The binder covers a patch of Ferredoxin-6, from Alphaproteobacteria, made of an acidic helix and the loops around it. Aspartates lie beside exposed methionine and leucine side chains on the helix, and the loops add two phenylalanines.

Target sequence: MPVITFIKSDNSEHQIEVRDGVSLMEAGRDSNMGIEGTCGGSLSCASCHVYFDQADYEKLGVPSEDEADMLDLSFNLTPTSRLGCQIRVSEALSGLRVHIPSDF

The starting design is a minibinder of 89 residues: NPRRIVRRLKAEGVDVRALFQRDDGPNGIRARYARKVASGEFSRETLLLIAILIKAVFSANYSIFTENVADMSVDELRAYILRAFRLLQ

Structure prediction before any mutation:
Amino acid sequence: MPVITFIKSDNSEHQIEVRDGVSLMEAGRDSNMGIEGTCGGSLSCASCHVYFDQADYEKLGVPSEDEADMLDLSFNLTPTSRLGCQIRVSEALSGLRVHIPSDF
Amino acid sequence: NPRRIVRRLKAEGVDVRALFQRDDGPNGIRARYARKVASGEFSRETLLLIAILIKAVFSANYSIFTENVADMSVDELRAYILRAFRLLQ
Repeated sequence: MPVITFIKSDNSEHQIEVRDGVSLMEAGRDSNMGIEGTCGGSLSCASCHVYFDQADYEKLGVPSEDEADMLDLSFNLTPTSRLGCQIRVSEALSGLRVHIPSDF
Repeated sequence: NPRRIVRRLKAEGVDVRALFQRDDGPNGIRARYARKVASGEFSRETLLLIAILIKAVFSANYSIFTENVADMSVDELRAYILRAFRLLQ
């Protein structure tokens, strides 16, 4: 089972086992990591904003045009920011480190 | 639909990403947009689109942004938007 590390804004690290096909938004929301998911992954909010170290970001592929448009509404946007609802966990992503941005 | 509104504002030349960045200072892009909002440069329709985005972004977490924006006057839309900009400082 893939293991994802969530890194909260206080820098605490939380390893969570995540089943294949579960999104980072679902995993973080259900594990109380401070990820919202107000729209349930429908790309009508930016509440699942996460970011990555550069090496991890490069594993994820490019965001769709729709995700990129919604990312524009994110606070504290970084060059490696993504919407967690658009990233589904697989064995290839086991060990991924997911940073939770602070509130604005 | 927020994605459609983002695309419409971008087509009008509005830097949507810049509207929501924190801490860009008194000479930054958001400060410039605050002056544009206050100056009457934007039509009511453009102000309404910006206000709808602000509501979509803030209303789940900040009760002061739950107001119905559709019937707001131009002056009410300006105040609503400038209130959001003050939170983003």

All structures and binding effects here are predicted by computation, not measured in a laboratory. Each step makes one or more replacements in the best design so far and is compared with it. Target residues are labelled as such, and all others belong to the binder.

## Step 1: P2L/I29E/N68D

Q: P2, in helix 1, rests against target S44 and M70, while I29 in helix 3 and N68 in a loop have no lasting target contact. What does P2L/I29E/N68D do?

A: Predicted binding is stronger, and all three replacements are carried forward. L2 keeps the contact with target M70, V16 gains one with target D72, and V57 loses its packing against target L73. No single replacement can be given the credit.

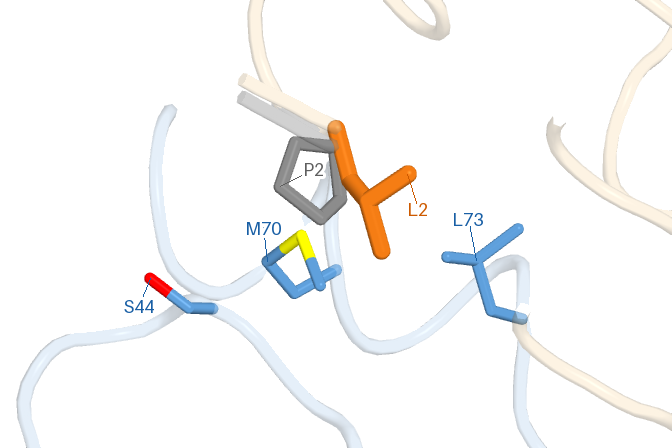
P2L beside target S44, M70 and L73, with the old side chain gray, the new one orange and target residues blue. These views use one predicted model apiece and draw its polar contacts as dashes; only those that persist from model to model count as bonds in the text.

## Step 2: V16A

Q: V16, in helix 2, leans on target D72. What happens when V16A shortens it?

A: Computed binding goes down, so V16 stays. Alanine only grazes target D72 and L73, and among other shifts, binder D15 comes close to target D72. Lost packing and repulsion between the two aspartates may both contribute.

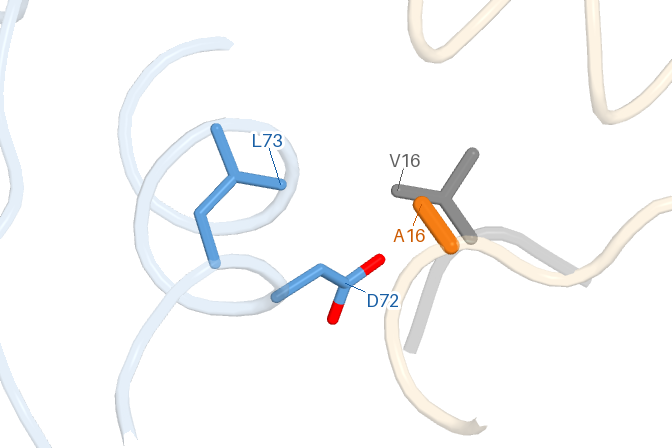
V16A with target D72 and L73.

## Step 3: R17A

Q: R17, also in helix 2, lies against target D72 and L77 and forms a salt bridge with that aspartate. How does R17A fare?

A: It comes out far ahead in the prediction and is carried forward. A17 still touches target D72, Q21 gains hydrogen bonds to the backbone of target N76 and L77, and V57 regains target L73. The small side chain probably lets the neighboring loop settle against the target, outweighing the lost salt bridge.

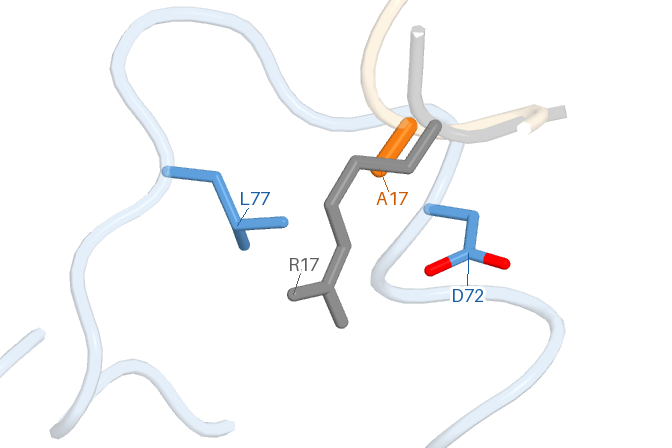
R17A with target D72 and L77.

## Step 4: R7I

Q: From helix 1, R7 makes salt bridges with target D66 and D69. What is the effect of R7I?

A: The predicted effect is negative, and R7 is retained. Isoleucine hardly reaches target D69, and R3 turns toward that aspartate, giving up its backbone bonds to target S42 and L43. This acidic stretch seems to need the positive charge at position 7.

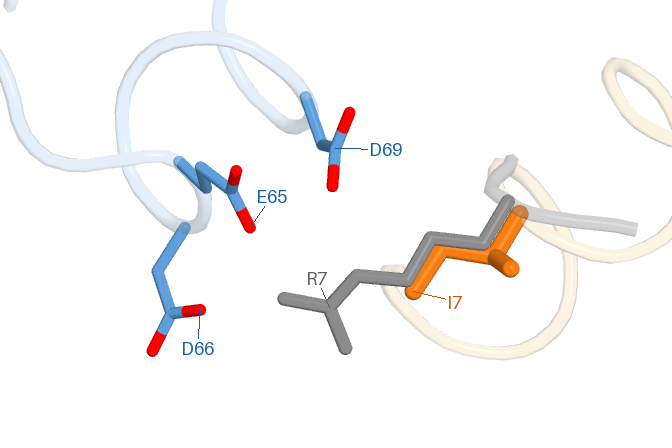
R7I facing target E65, D66 and D69.

## Step 5: L53F

Q: L53, in helix 4, meets target L73. What follows from the larger hydrophobic side chain of L53F?

A: Predicted binding is much weaker, so L53 stays. The variant cannot be placed reliably on the target, leaving its contacts unknown. A rigid ring may not fit the space that leucine fills.

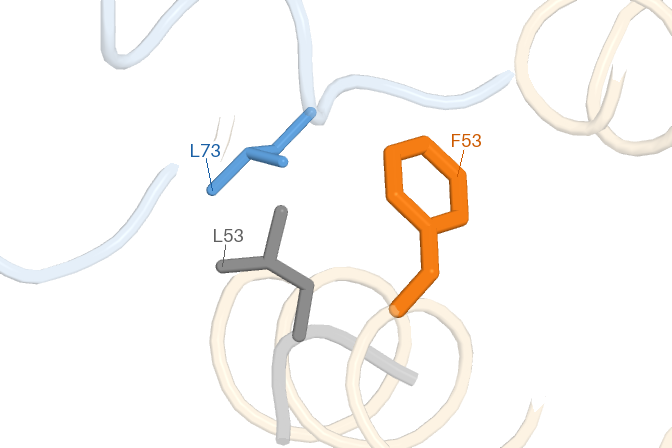
L53F next to target L73.

## Step 6: Y62W

Q: The loop residue Y62 sits against target F75 and F104. How does another aromatic residue compare in Y62W?

A: It comes out behind in the prediction and is dropped. W62 keeps only target F104. R22 gains contact with that ring, but F58 and L87 lose theirs, suggesting that the bulkier tryptophan disturbs the shared packing.

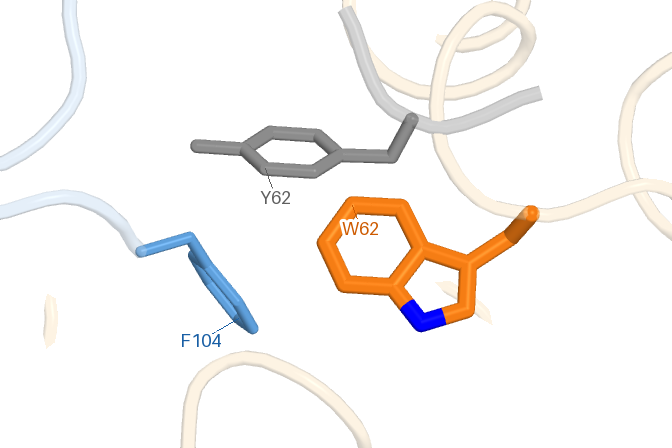
Y62W near target F104, with the old binder overlaid on the new pose.

## Step 7: R3M/R7K/K10Y

Q: In helix 1, R3 bonds to the backbone of target S42 and L43, touches target M70 and pairs with target D66. R7 forms salt bridges with target D66 and D69, and K10 with target D69 and D72. What does R3M/R7K/K10Y do?

A: Computed binding goes down sharply, and none of the three is kept. No dependable complex emerges. Removing two positive charges opposite the acidic helix is a plausible cause, though the individual effects cannot be separated.

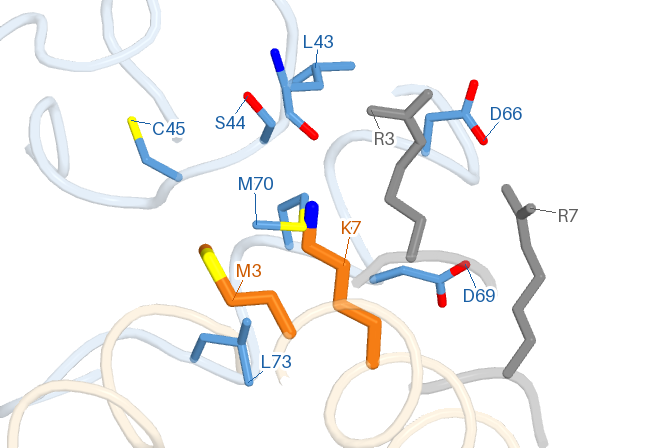
R3M and R7K near target L43, D66, D69 and M70, with the variant overlaid on the earlier design's pose.

## Step 8: R3N

Q: R3 spans target S42, L43, D66 and M70. What happens with the shorter, neutral side chain of R3N?

A: Predicted binding is about the same, and the best design so far keeps R3. N3 hydrogen-bonds to target D66 and touches target M70. L2 also meets that methionine, and N61 bonds to target T38. These contacts may offset those that arginine supplies.

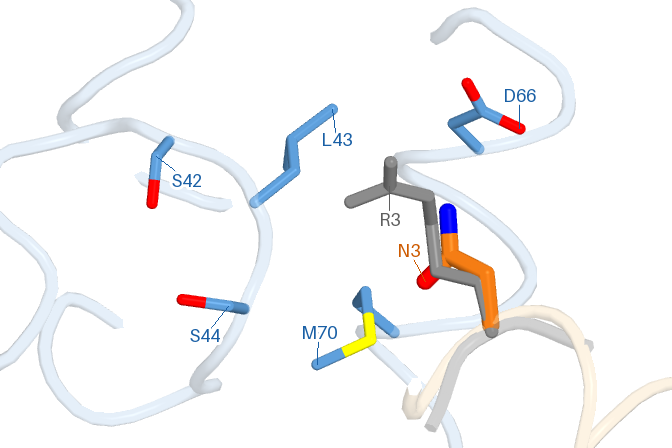
R3N among target S42, L43, D66 and M70.

## Step 9: Y62D

Q: Y62 lays its ring against target F75 and F104. What does a small acidic residue do there in Y62D?

A: The predicted effect is negative, so tyrosine remains. D62 has no persistent contact with the target. Aspartate probably cannot replace the aromatic packing, and its charge is a poor match for nearby target D103.

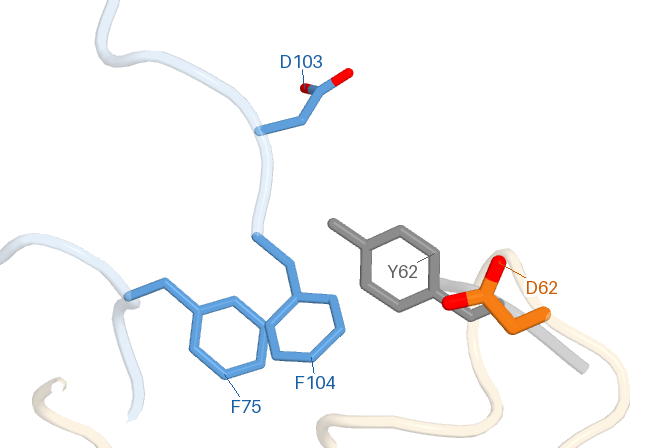
Y62D with target F75, D103 and F104.

## Step 10: R3F

Q: R3 combines packing against target L43, D66 and M70 with hydrogen bonds and a salt bridge. How does the nonpolar R3F compare?

A: Predicted binding is weaker, and the replacement is set aside. F3 rests on target D66 and M70 but makes no polar bonds. Since asparagine holds level here, a hydrogen-bond donor appears to matter more than bulk.

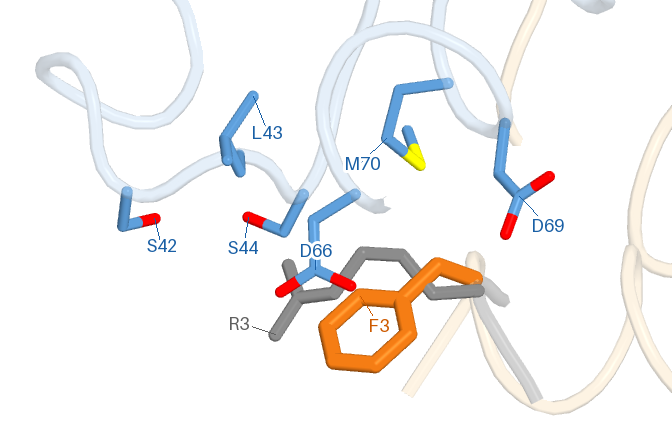
R3F among target S42, L43, D66 and M70.

## Step 11: A17N

Q: A17 has a simple packing contact with target D72. What comes of adding a polar group through A17N?

A: Computed binding goes down, so A17 stays. N17 bonds to the backbone of target D72 and S74 and touches target L77, but Q21 loses its bond to that leucine's backbone. The larger side chain seems to compete with Q21 for the same stretch of target.

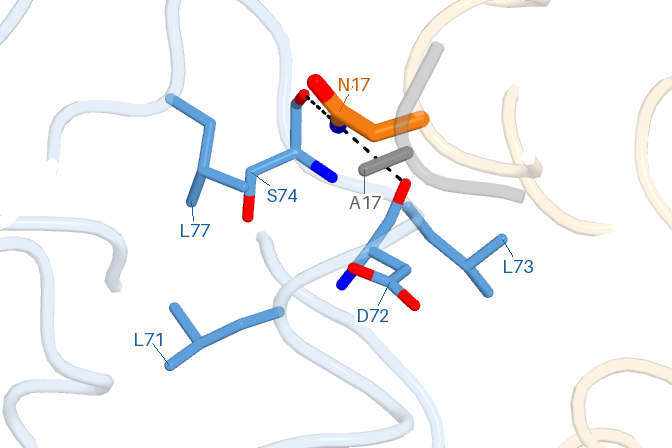
A17N beside target D72, S74 and L77.

## Step 12: R3E

Q: R3 pairs with target D66 and bonds to the backbone of target S42 and L43. What if R3E reverses its charge?

A: The variant comes out behind in the prediction and is not kept. E3 still touches target M70, but it lacks the backbone bonds and puts a negative charge near target D66. Repulsion likely adds to the cost of the missing bonds.

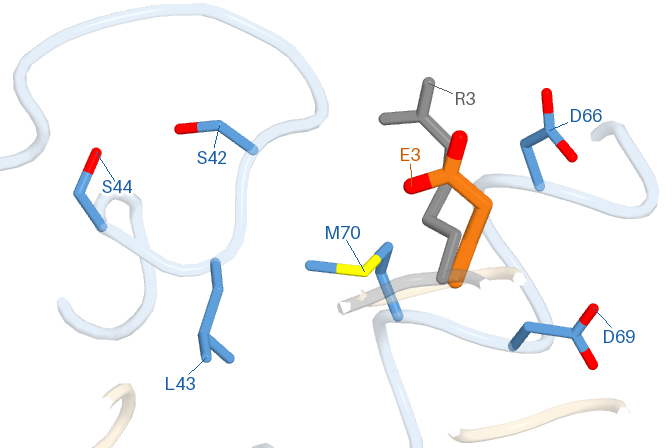
R3E among target S42, L43, D66 and M70.

## Step 13: A17T

Q: The methyl group of A17 sits against target D72. How does the modest enlargement in A17T fare?

A: The predicted effect is strongly negative, and alanine is retained. There is no trustworthy bound structure to inspect. Threonine branches close to the backbone and may crowd the site or strain helix 2, in keeping with alanine also outperforming arginine and asparagine here.

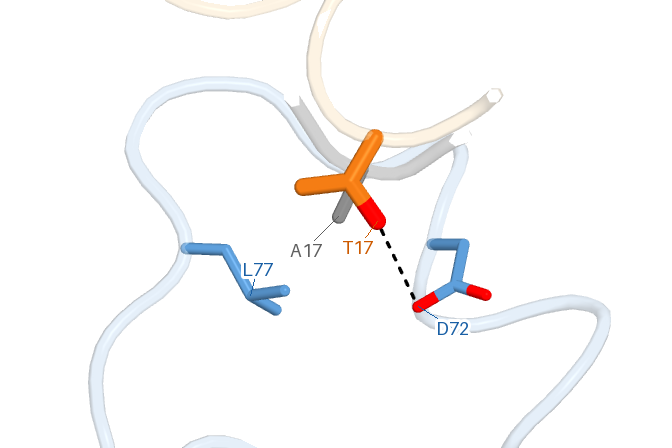
A17T with target D72 and L77.

## Step 14: L2E

Q: In the best design so far, L2 only brushes target S44, M70 and L73. What does L2E do?

A: Predicted binding is far weaker, so L2 stays. E2 just skims target L73, and L87 loses contact with target F104. These small changes do not explain so large an effect, although an added negative charge near an acidic surface may play a part.

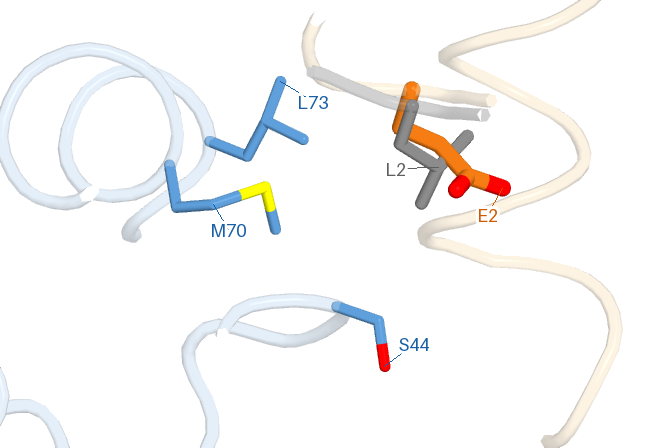
L2E near target S44, M70 and L73.

## Step 15: R3E/Q21R/L87R

Q: R3 engages target S42, L43, D66 and M70. The loop residue Q21 bonds to the backbone of target S74, N76 and L77, and L87 in helix 5 touches target F104. What is the result of R3E/Q21R/L87R?

A: It comes out far behind in the prediction, with no reliable binding arrangement, and is discarded. R3E alone is less damaging, which suggests that one or both arginines add to the loss, perhaps by disrupting backbone bonds or hydrophobic packing.

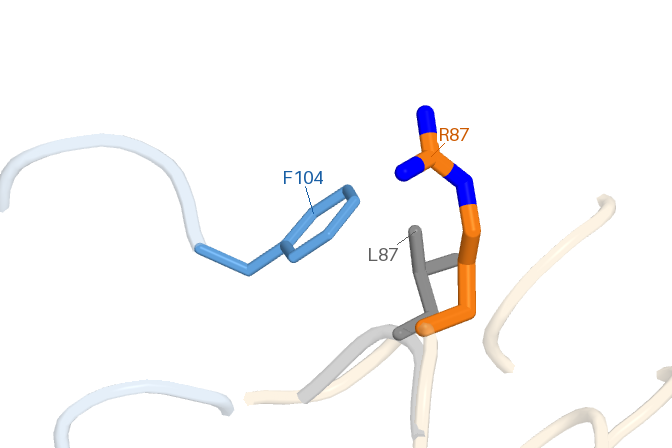
L87R near target F104, with the variant overlaid on the earlier design's pose.

## Step 16: K10L

Q: K10 reaches from helix 1 to form salt bridges with target D69 and D72. What happens with K10L?

A: Computed binding goes down steeply, and K10 remains. The variant's position on the target is uncertain. Leucine cannot pair with either aspartate, so the lysine's charge is probably an important anchor.

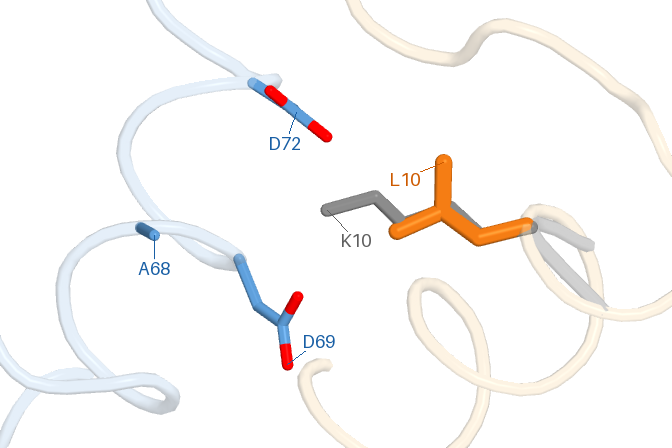
K10L near target A68, D69 and D72, with the variant overlaid on the earlier design's pose.

## Step 17: Q21D

Q: Q21 hydrogen-bonds to the main chain of target S74, N76 and L77. How does Q21D compare?

A: Predicted binding is much weaker, so glutamine stays. No convincing complex is found. Aspartate is shorter and its side chain cannot donate hydrogen bonds, so it likely fails to hold this target loop while also bringing an unfavorable charge.

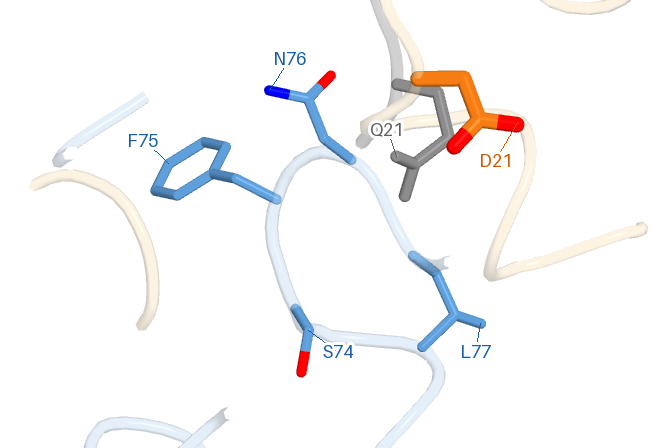
Q21D alongside target S74, F75, N76 and L77.

## Step 18: N61R

Q: N61 lies in a loop and has no consistent contact with the target. What does N61R do?

A: The predicted effect is positive, and R61 is carried forward. It lies against target E36 and S47 and forms salt bridges with target E36 and D103. Its neighbor Y62 gains packing and a hydrogen bond with target D103. The long, positive side chain appears to extend the interface to acidic groups beyond asparagine's reach.

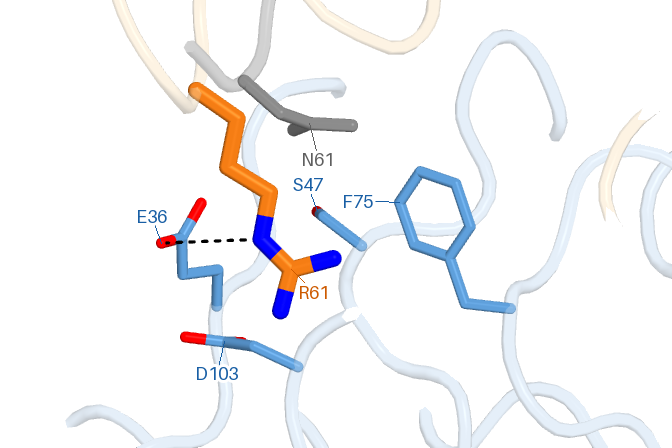
N61R with target E36, S47, F75 and D103.

## Step 19: R7V/F58V/Y62R

Q: R7 pairs with target D66 and D69. F58 in helix 4 and Y62 both touch target F75 and F104, and Y62 also bonds to target D103. What follows from R7V/F58V/Y62R?

A: Computed binding goes down by a wide margin, and the set is dropped. V7 scarcely reaches target D69, and V58 only grazes target F104. R62 touches that phenylalanine and bonds to its backbone, while R61 loses target E36. Lost salt bridges and aromatic packing probably both contribute, in unknown shares.

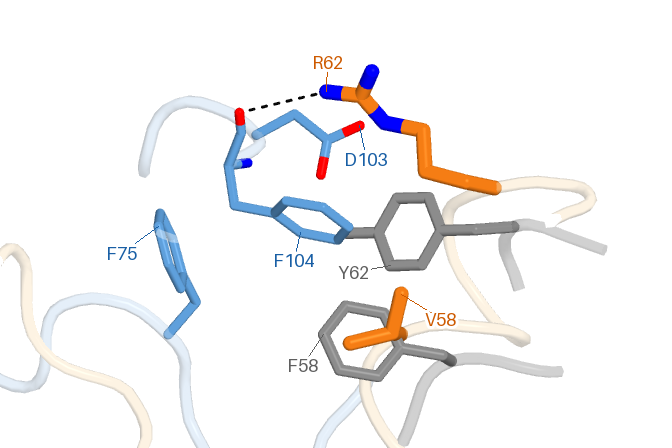
Y62R and F58V with target F75, D103 and F104.

## What this target wants from a binder

The best design overall comes from step 18. It carries P2L/R17A/I29E/N61R/N68D, and its predicted binding is far stronger than that of the starting design.

Final sequence: NLRRIVRRLKAEGVDVAALFQRDDGPNGERARYARKVASGEFSRETLLLIAILIKAVFSARYSIFTEDVADMSVDELRAYILRAFRLLQ

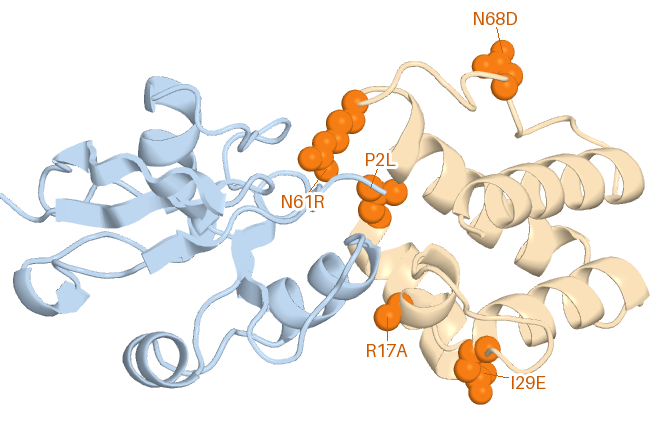
The whole final complex, with the target pale blue, the binder pale orange and side chains that differ from the start as orange spheres.

The predictions favor long, positive side chains opposite the target's acidic groups: R7 and K10 for target D66, D69 and D72, and R61 for target E36 and D103. Position 3 appears to need a hydrogen-bond donor, with arginine and asparagine doing about equally well. Position 17 does best with alanine, even at the cost of a salt bridge, apparently because it leaves Q21 room to bond to the backbone of target S74, N76 and L77.

They also favor closely fitted hydrophobic packing. V6, F20, L53 and V57 surround target L73, while F58, Y62, L87 and L88 cover the patch formed by target F75 and F104. Several of these positions are never varied, so their role is inferred from the modelled contacts alone.

The changes to avoid, on these predictions, are acidic residues at positions 2, 3, 21 and 62, nonpolar ones at 3, 7 and 10, trimming V16, and adding bulk at 17, 53 or 62.